User: A tryptophan on a helix marks the site on my target, a bacterial PIN domain-containing protein. My binder is a nanobody.

Target: MKLLLDTHALLWWLSDNPTIREEAKKAIASADNLVFVSAVSAWEISMKRAMGKLTAPENISEALVANLFQPLPISVEHGEKVGKLPSYHKDPFDRMLIAQALSENLIVVTRDSQFAPYGLDILRA

Starting nanobody: QLQLVESGGGLVQAGGSMRLSCAASRNDDSILMGWHRQAPGKQRELVAKIKGDSTGYADSVKGRFTISRDNTKNTVYLQMNSLKVEDTAVYYCAAGRRGSLTAYWGQGTQVTVSS

In silico complex, binder last:
């Protein structure tokens, strides 16, 4: 499988939060699966840390390597696709994740029910 | 502390083959190991990963590259076949534990593919 972690799923994984469901935990841990982390999640985390709104690791890039996660850059195509999305989800960070998952055929690991109306494949976190 | 030493890089013609080695200073089945690469001006990308008998590959190398492990030598290999000019990069061996914030790295080995 090719998985895309939403920002919360990434942070829960990195903090070893017991909240993550076992099926999602097994899928993220399996070497058979490619696990992607979007640049948009790094952007959201960095911005919210700077504002004092979030406690998170400082070096997301190193954490990705330690977990052998694949970084996912944002393309112009991803940016254009965001504008074509129906208005179910309004958070701009999550809208980018949705656009990327649709464009790259990724399974989204999330607990947010607002991802479902877009016809994505979802692994519940 | 885990130490990683890469070897096997160099210059190769397009269509050729090369094998990279990563020797680890200890044997630990819980460690996720893999190869990353970084071309000049590009982001570092995962190439292949291995844990136990399970392997994963980036789409750009699937079918051309094979990762394997020799537990008796604490060594992970990357066999690279049908090499293309776009495979030119510094290749890094990397290791980490589940949920870790800190990676272990080798110093990298240059692979240059000429047309």
């Amino acid at each position: 499988m090719k998985l895309l972690l939403d920002t919360h799923a990434l942070l829960w994984w990195l903090s070893d939060n017991p909240t993550i469901r076992e099926e999602a935990k097994k899928a993220i841990a399996s070497a058979d699966n490619l696990v992607f982390v979007s640049a948009v999640s790094a952007w959201e985390i960095s911005m919210k840390r700077a504002m004092g709104k979030l406690t998170a690791p400082e070096n997301i890039s190193e954490a990705l390597v330690a977990n052998l996660f694949q970084p996912l850059p944002i393309s112009v195509e991803h940016g254009e696709k965001v504008g074509k999305l129906p208005s179910y989800h309004k958070d701009p960070f999550d809208r980018m994740l949705i656009a990327q998952a649709l464009s790259e055929n990724l399974i989204v690991v999330t607990r947010d029910s607002q991802f479902a109306p877009y016809g994505l494949d979802i692994l519940r976190a | 502390q885990l130490q990683l030493v890469e070897s096997g890089g160099g210059l190769v013609q397009a269509g050729g083959s090369m094998r990279l080695s990563c020797a680890a200073s200890r044997n630990d089945d819980s460690i996720l190991m893999g190869w990353h690469r970084q071309a000049p001006g590009k982001q570092r990308e995962l190439v292949a990963k291995i844990k136990g008998d399970s392997t994963g590959y980036a789409d750009s190398v699937k079918g051309r590259f094979t990762i394997s492990r020799d537990n008796t030598k604490n060594t992970v290999y990357l066999q690279m076949n049908s090499l293309k000019v776009e495979d030119t990069a510094v290749y890094y061996c990397a290791a980490g534990r589940r949920g870790s914030l800190t990676a272990y790295w080798g110093q990298g080995t240059q692979v240059t593919v000429s047309s």

How are its mutants judged?

Reply: Structures and outcomes alike come from computation, not from an assay. Each mutant is built on and compared with the reference, the best design so far. Numbering is sequential along each chain, not an antibody scheme.

User: Does Gly99→Ser improve the nanobody's affinity?

Reply: Yes, predicted affinity improves, and this becomes the reference. In CDR3, glycine's backbone hydrogen-bonds to target Asn67. Serine instead bonds to the backbone of target Trp13 and rests against Asp16, which may anchor the loop. Binder His36 also gains contact with target Leu68.

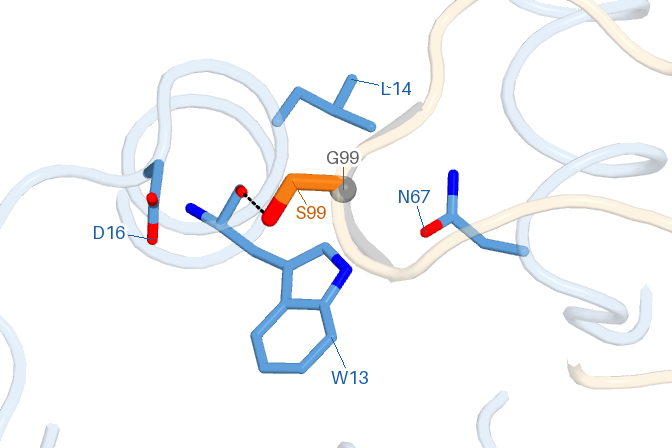
Gly99→Ser, with the old residue gray, the new orange, and target Trp13, Leu14, Asp16 and Asn67 blue. Throughout, dashed lines are the polar contacts of just the one model drawn; the discussion ignores those that don't recur across predictions.

User: After Met33→Val and Ser100→Asp, does binding go down?

Reply: Yes, predicted binding falls sharply. Either residue at CDR1 position 33 only grazes target Leu68, but Asp100 loses serine's backbone hydrogen bond to target Asn67. A carboxylate may fit poorly here, though neither replacement is tested alone.

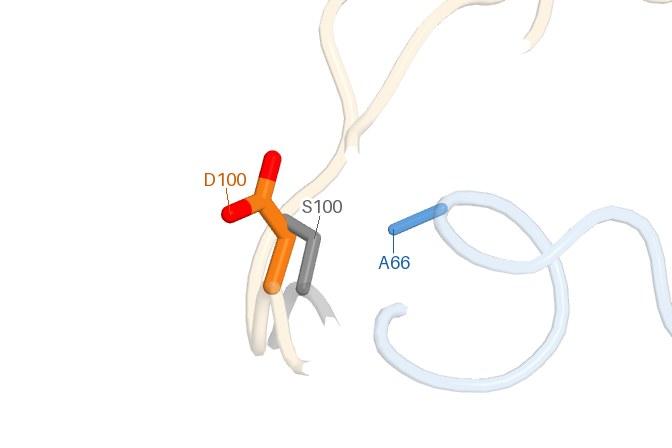
Ser100→Asp beside target Ala66.

User: Is Thr55→Gly likely to be harmful?

Reply: Yes, it is predicted to weaken binding. Both residues merely brush target Ala31 and Asp32, so direct contacts explain little. Glycine may loosen CDR2, and elsewhere binder His36 leaves target Val65 and Leu68.

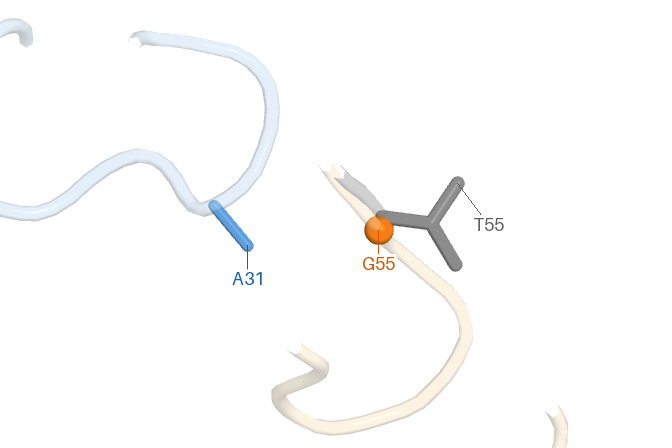
Thr55→Gly beside target Ala31.

User: Is the binder improved by Lys51→Leu, Leu101→Ile and Ala103→Asp?

Reply: It appears not: predicted binding is far worse, with no reliable pose. In the reference, CDR2's Lys51 only skims target Ala29 and Ala31. In CDR3, Leu101 lies against target Leu14 and Pro57, and Ala103 against target Val65 and Ala66, its backbone bonded to Glu62. Aspartate might repel that glutamate.

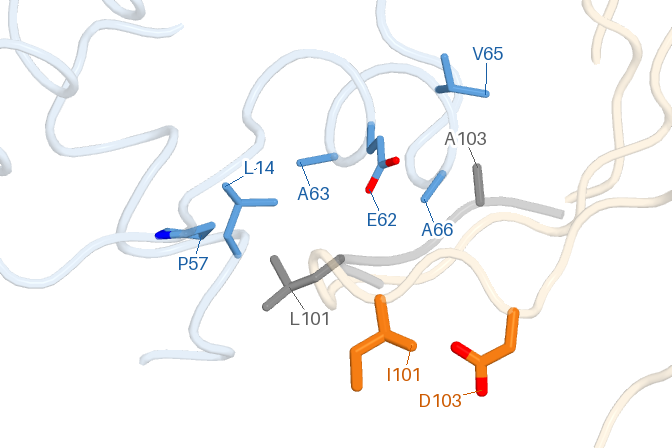
Leu101→Ile and Ala103→Asp near target Leu14, Pro57, Glu62 and Val65.

User: Is binding lost with Met33→Tyr, Ile50→Leu and Ser100→Gly?

Reply: No, a gain is predicted, and all three enter the reference. Tyr33 and CDR2's Leu50 hardly reach target Leu68, while Gly100 keeps the backbone bond to target Asn67. Binder Lys51 gains hydrogen bonds to the backbone of target Ile28 and Ala29. Binder Arg98 loses a salt bridge with target Asp16 but escapes the like charge of target Lys25. The benefit may be indirect, and no single replacement can be credited.

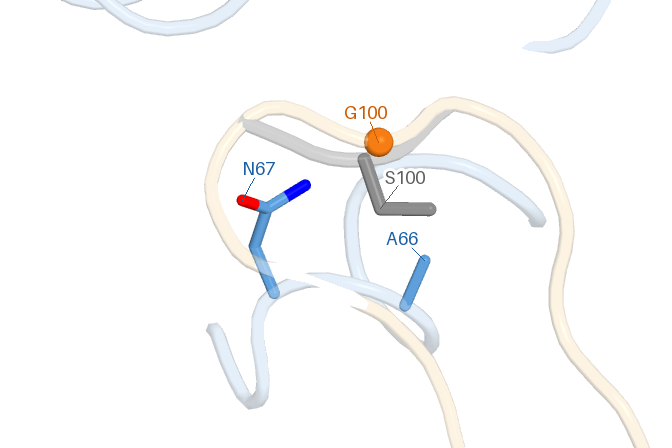
Ser100→Gly beside target Ala66 and Asn67.

User: Do Gly34→Val, Gly96→Val and Ala103→Tyr reduce affinity?

Reply: Yes, modelled affinity decreases greatly, and the pose is uncertain. All three enlarge small residues near target Val65, Ala66 or Leu68, so crowding is plausible.

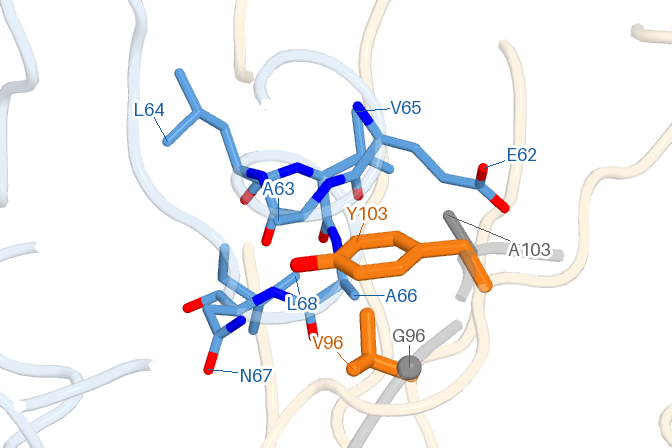
Ala103→Tyr and Gly96→Val laid onto the reference pose, near target Glu62 through Leu68.

User: Do Ser99→Gly and Ala103→Val improve affinity?

Reply: No, predicted affinity drops steeply. Val103 keeps alanine's contacts and adds packing against target Glu62, but Gly99 gives up the bond to target Trp13. Binder Asp59 also loses its salt bridge with target Lys2. Serine's earlier benefit suggests its removal contributes.

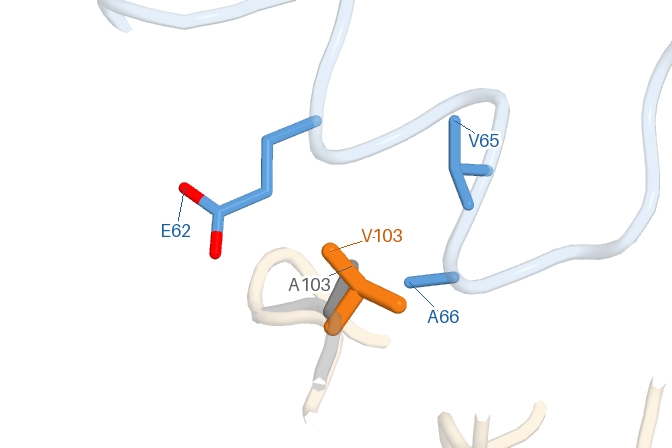
Ala103→Val beside target Glu62, Val65 and Ala66.

User: After Gly96→Ile, Arg97→Ile and Arg98→Glu, does binding go down?

Reply: Yes, computed binding goes far down, leaving no dependable pose. In the reference, Arg97 pairs backbones with target Ala66, and Arg98 leans on target Trp13. Glutamate probably suits that aromatic ring less than arginine does.

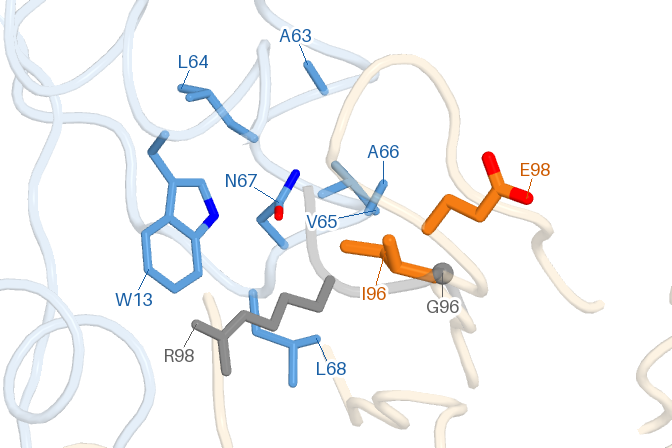
Gly96→Ile and Arg98→Glu laid onto the reference pose, near target Trp13 and Ala66.

User: Are Gly96→Asp, Ser99→Met and Thr102→Ile likely to be harmful?

Reply: Yes, severe harm is predicted. Methionine lacks serine's hydroxyl for bonding to target Trp13, while the other two positions have little target contact in the reference. Without a trustworthy pose, the cause stays open.

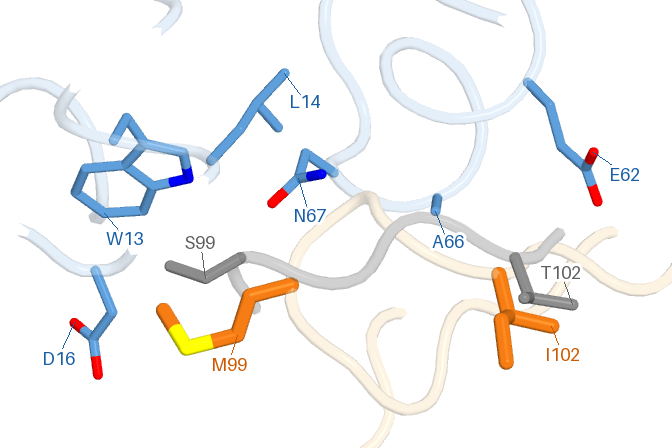
Ser99→Met and Thr102→Ile laid onto the reference pose, near target Trp13, Asp16 and Glu62.

User: Is the binder improved by Thr55→Leu, Arg98→Leu and Thr102→Ile?

Reply: It appears not: modelled binding worsens greatly, and placement is unclear. Both threonines are peripheral, so disturbing Arg98's contact with target Trp13 is a plausible but unproven cause.

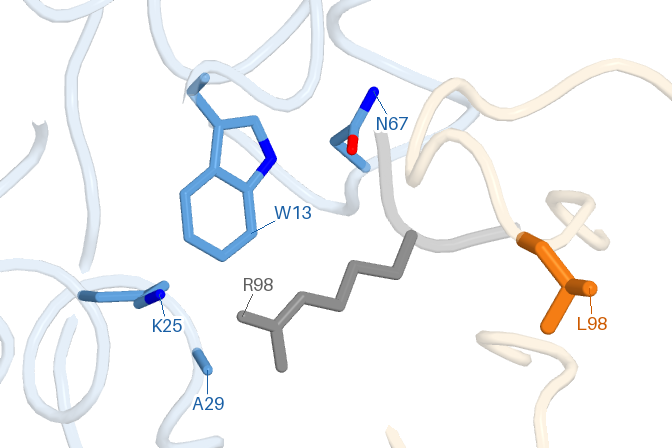
Arg98→Leu laid onto the reference pose, near target Trp13, Lys25, Ala29 and Asn67.

User: Is binding lost with Leu32→Trp and Arg97→Gln?

Reply: No, predicted binding strengthens, and both join the reference. In CDR1, Trp32 keeps leucine's contacts with target Asn67 and Leu68 and also reaches Trp13. Gln97 preserves the backbone pairing with target Ala66. The broad ring may explain the gain, though it is not tested alone.

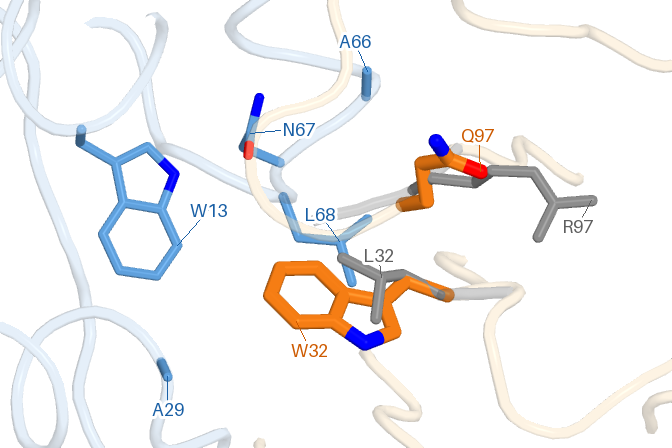
Leu32→Trp and Arg97→Gln near target Trp13, Ala66, Asn67 and Leu68.

User: Do Leu101→Thr and Thr102→Ser reduce affinity?

Reply: Yes, computed affinity decreases. Thr101 keeps target Pro57 and meets Ala63 but loses Leu14, suggesting this nonpolar patch prefers leucine. Position 102 stays marginal, and binder Leu46 loses its backbone bond to target Gln70.

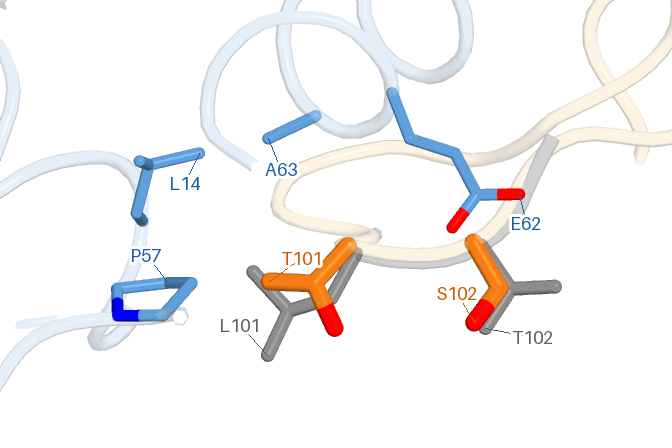
Leu101→Thr and Thr102→Ser near target Leu14, Pro57, Glu62 and Ala63.

User: Do Gln97→Gly, Arg98→Leu and Ala103→Trp improve affinity?

Reply: No, predicted affinity drops heavily, with no credible pose. Tryptophan may not fit alanine's place against target Val65 and Ala66, glycine may slacken CDR3, and the arginine against target Trp13 is gone.

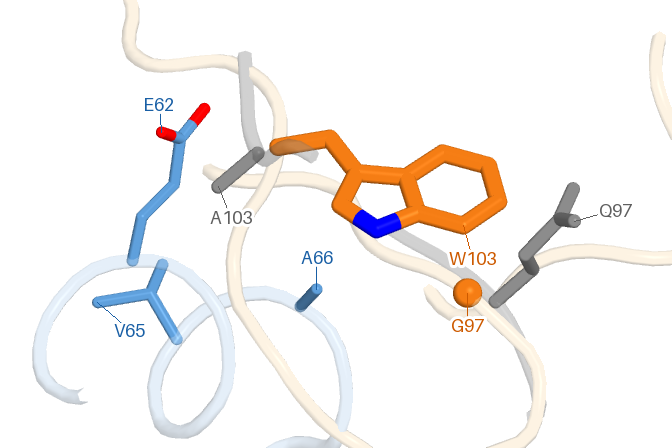
Ala103→Trp and Gln97→Gly laid onto the reference pose, near target Glu62, Val65 and Ala66.

User: After Arg98→Leu and Ser99→Gly, does binding go down?

Reply: Yes, modelled binding falls sharply. Residue 98 moves from target Trp13 to Ala29, Asn67 and Leu68, while Gly99 keeps only the backbone bond to target Asn67. Releasing both holds on Trp13 may shift the interface, since binder Lys51 also loses its bond to target Ile28.

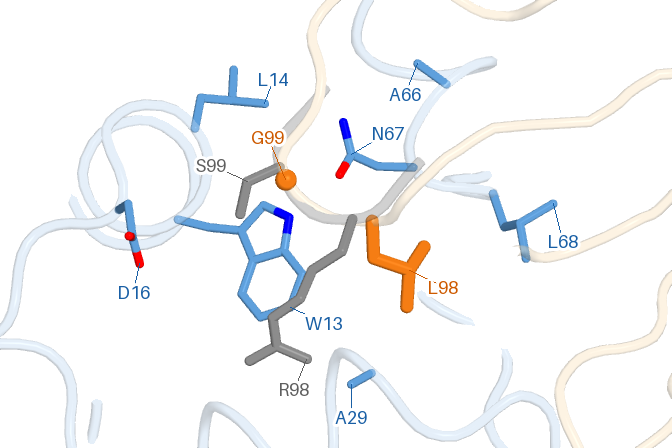
Arg98→Leu and Ser99→Gly near target Trp13, Ala29, Asn67 and Leu68.

User: Are Lys51→Ser, Arg98→Glu and Ser99→Asp likely to be harmful?

Reply: Yes, great harm is expected, and the pose is unresolved. Serine is probably too short for lysine's bonds to target Ile28 and Ala29, and two carboxylates near target Trp13 might repel Asp16.

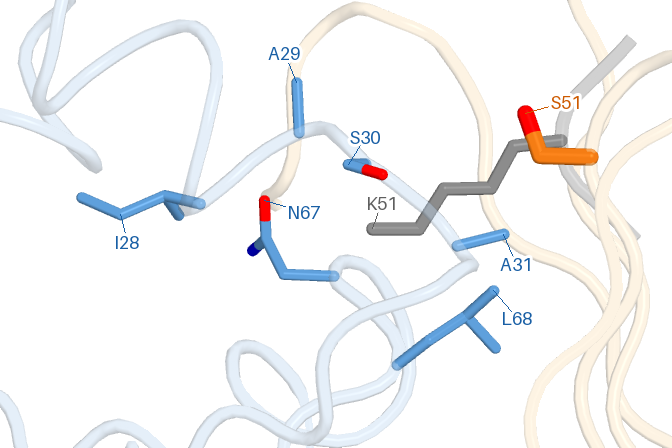
Lys51→Ser near target Ile28, Ala29, Ala31 and Leu68.

User: Is the binder improved by Gln97→Phe, Arg98→Leu and Ala103→Pro?

Reply: It appears not: predicted binding is far weaker, without a reliable pose. Proline lacks the amide hydrogen that Ala103 probably donates to target Glu62, although the other replacements may also contribute.

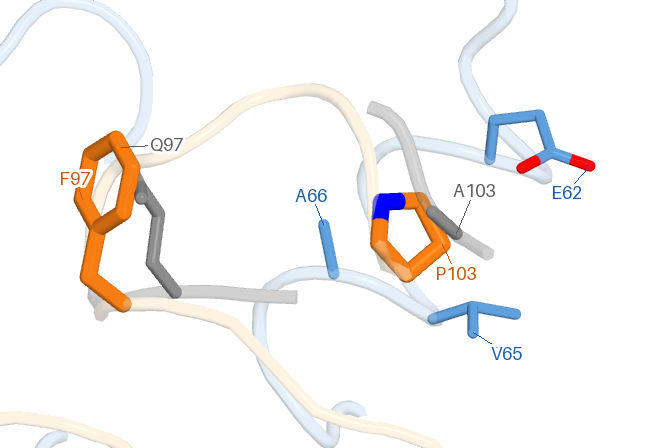
Ala103→Pro and Gln97→Phe near target Glu62, Val65 and Ala66.

User: Which design is best overall?

Reply: The one carrying Leu32→Trp, Met33→Tyr, Ile50→Leu, Arg97→Gln, Gly99→Ser and Ser100→Gly. It is predicted to bind far better than the start, with a confidently modelled interface.

Final nanobody: QLQLVESGGGLVQAGGSMRLSCAASRNDDSIWYGWHRQAPGKQRELVAKLKGDSTGYADSVKGRFTISRDNTKNTVYLQMNSLKVEDTAVYYCAAGQRSGLTAYWGQGTQVTVSS

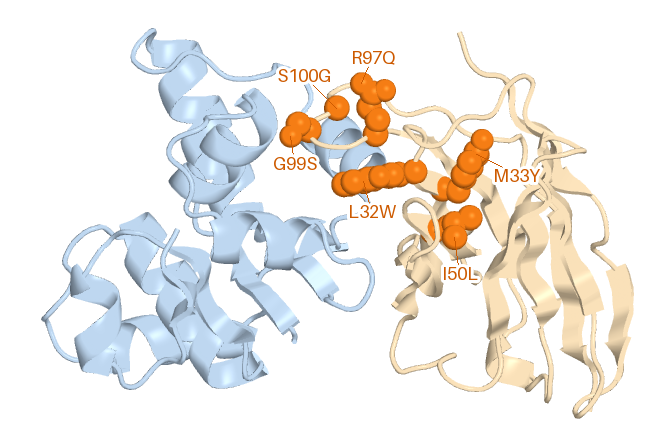
The final complex, with the target pale blue, the binder pale orange and changed side chains as orange spheres.

User: What does this target want from a binder?

Reply: The predictions favor surrounding target Trp13 with a large aromatic at binder position 32, arginine at 98 and serine at 99. They favor a CDR3 whose backbone bonds to target Glu62, Ala66 and Asn67, with leucine at 101 for the nonpolar patch and small residues at 96, 100 and 103.

Beyond that loop, binder Lys49 and Lys51 reach the target's backbone. In the framework, Leu46 and Trp105 cover target Leu68 and Val65, and Asp59 pairs with target Lys2.

The predictions disfavor glycine at binder position 55, acidic residues in CDR3, bulk at 96 or 103, and losing Arg98 or Ser99. All but the glycine results at 55 and 99 rest on combined replacements, so those preferences remain inferences.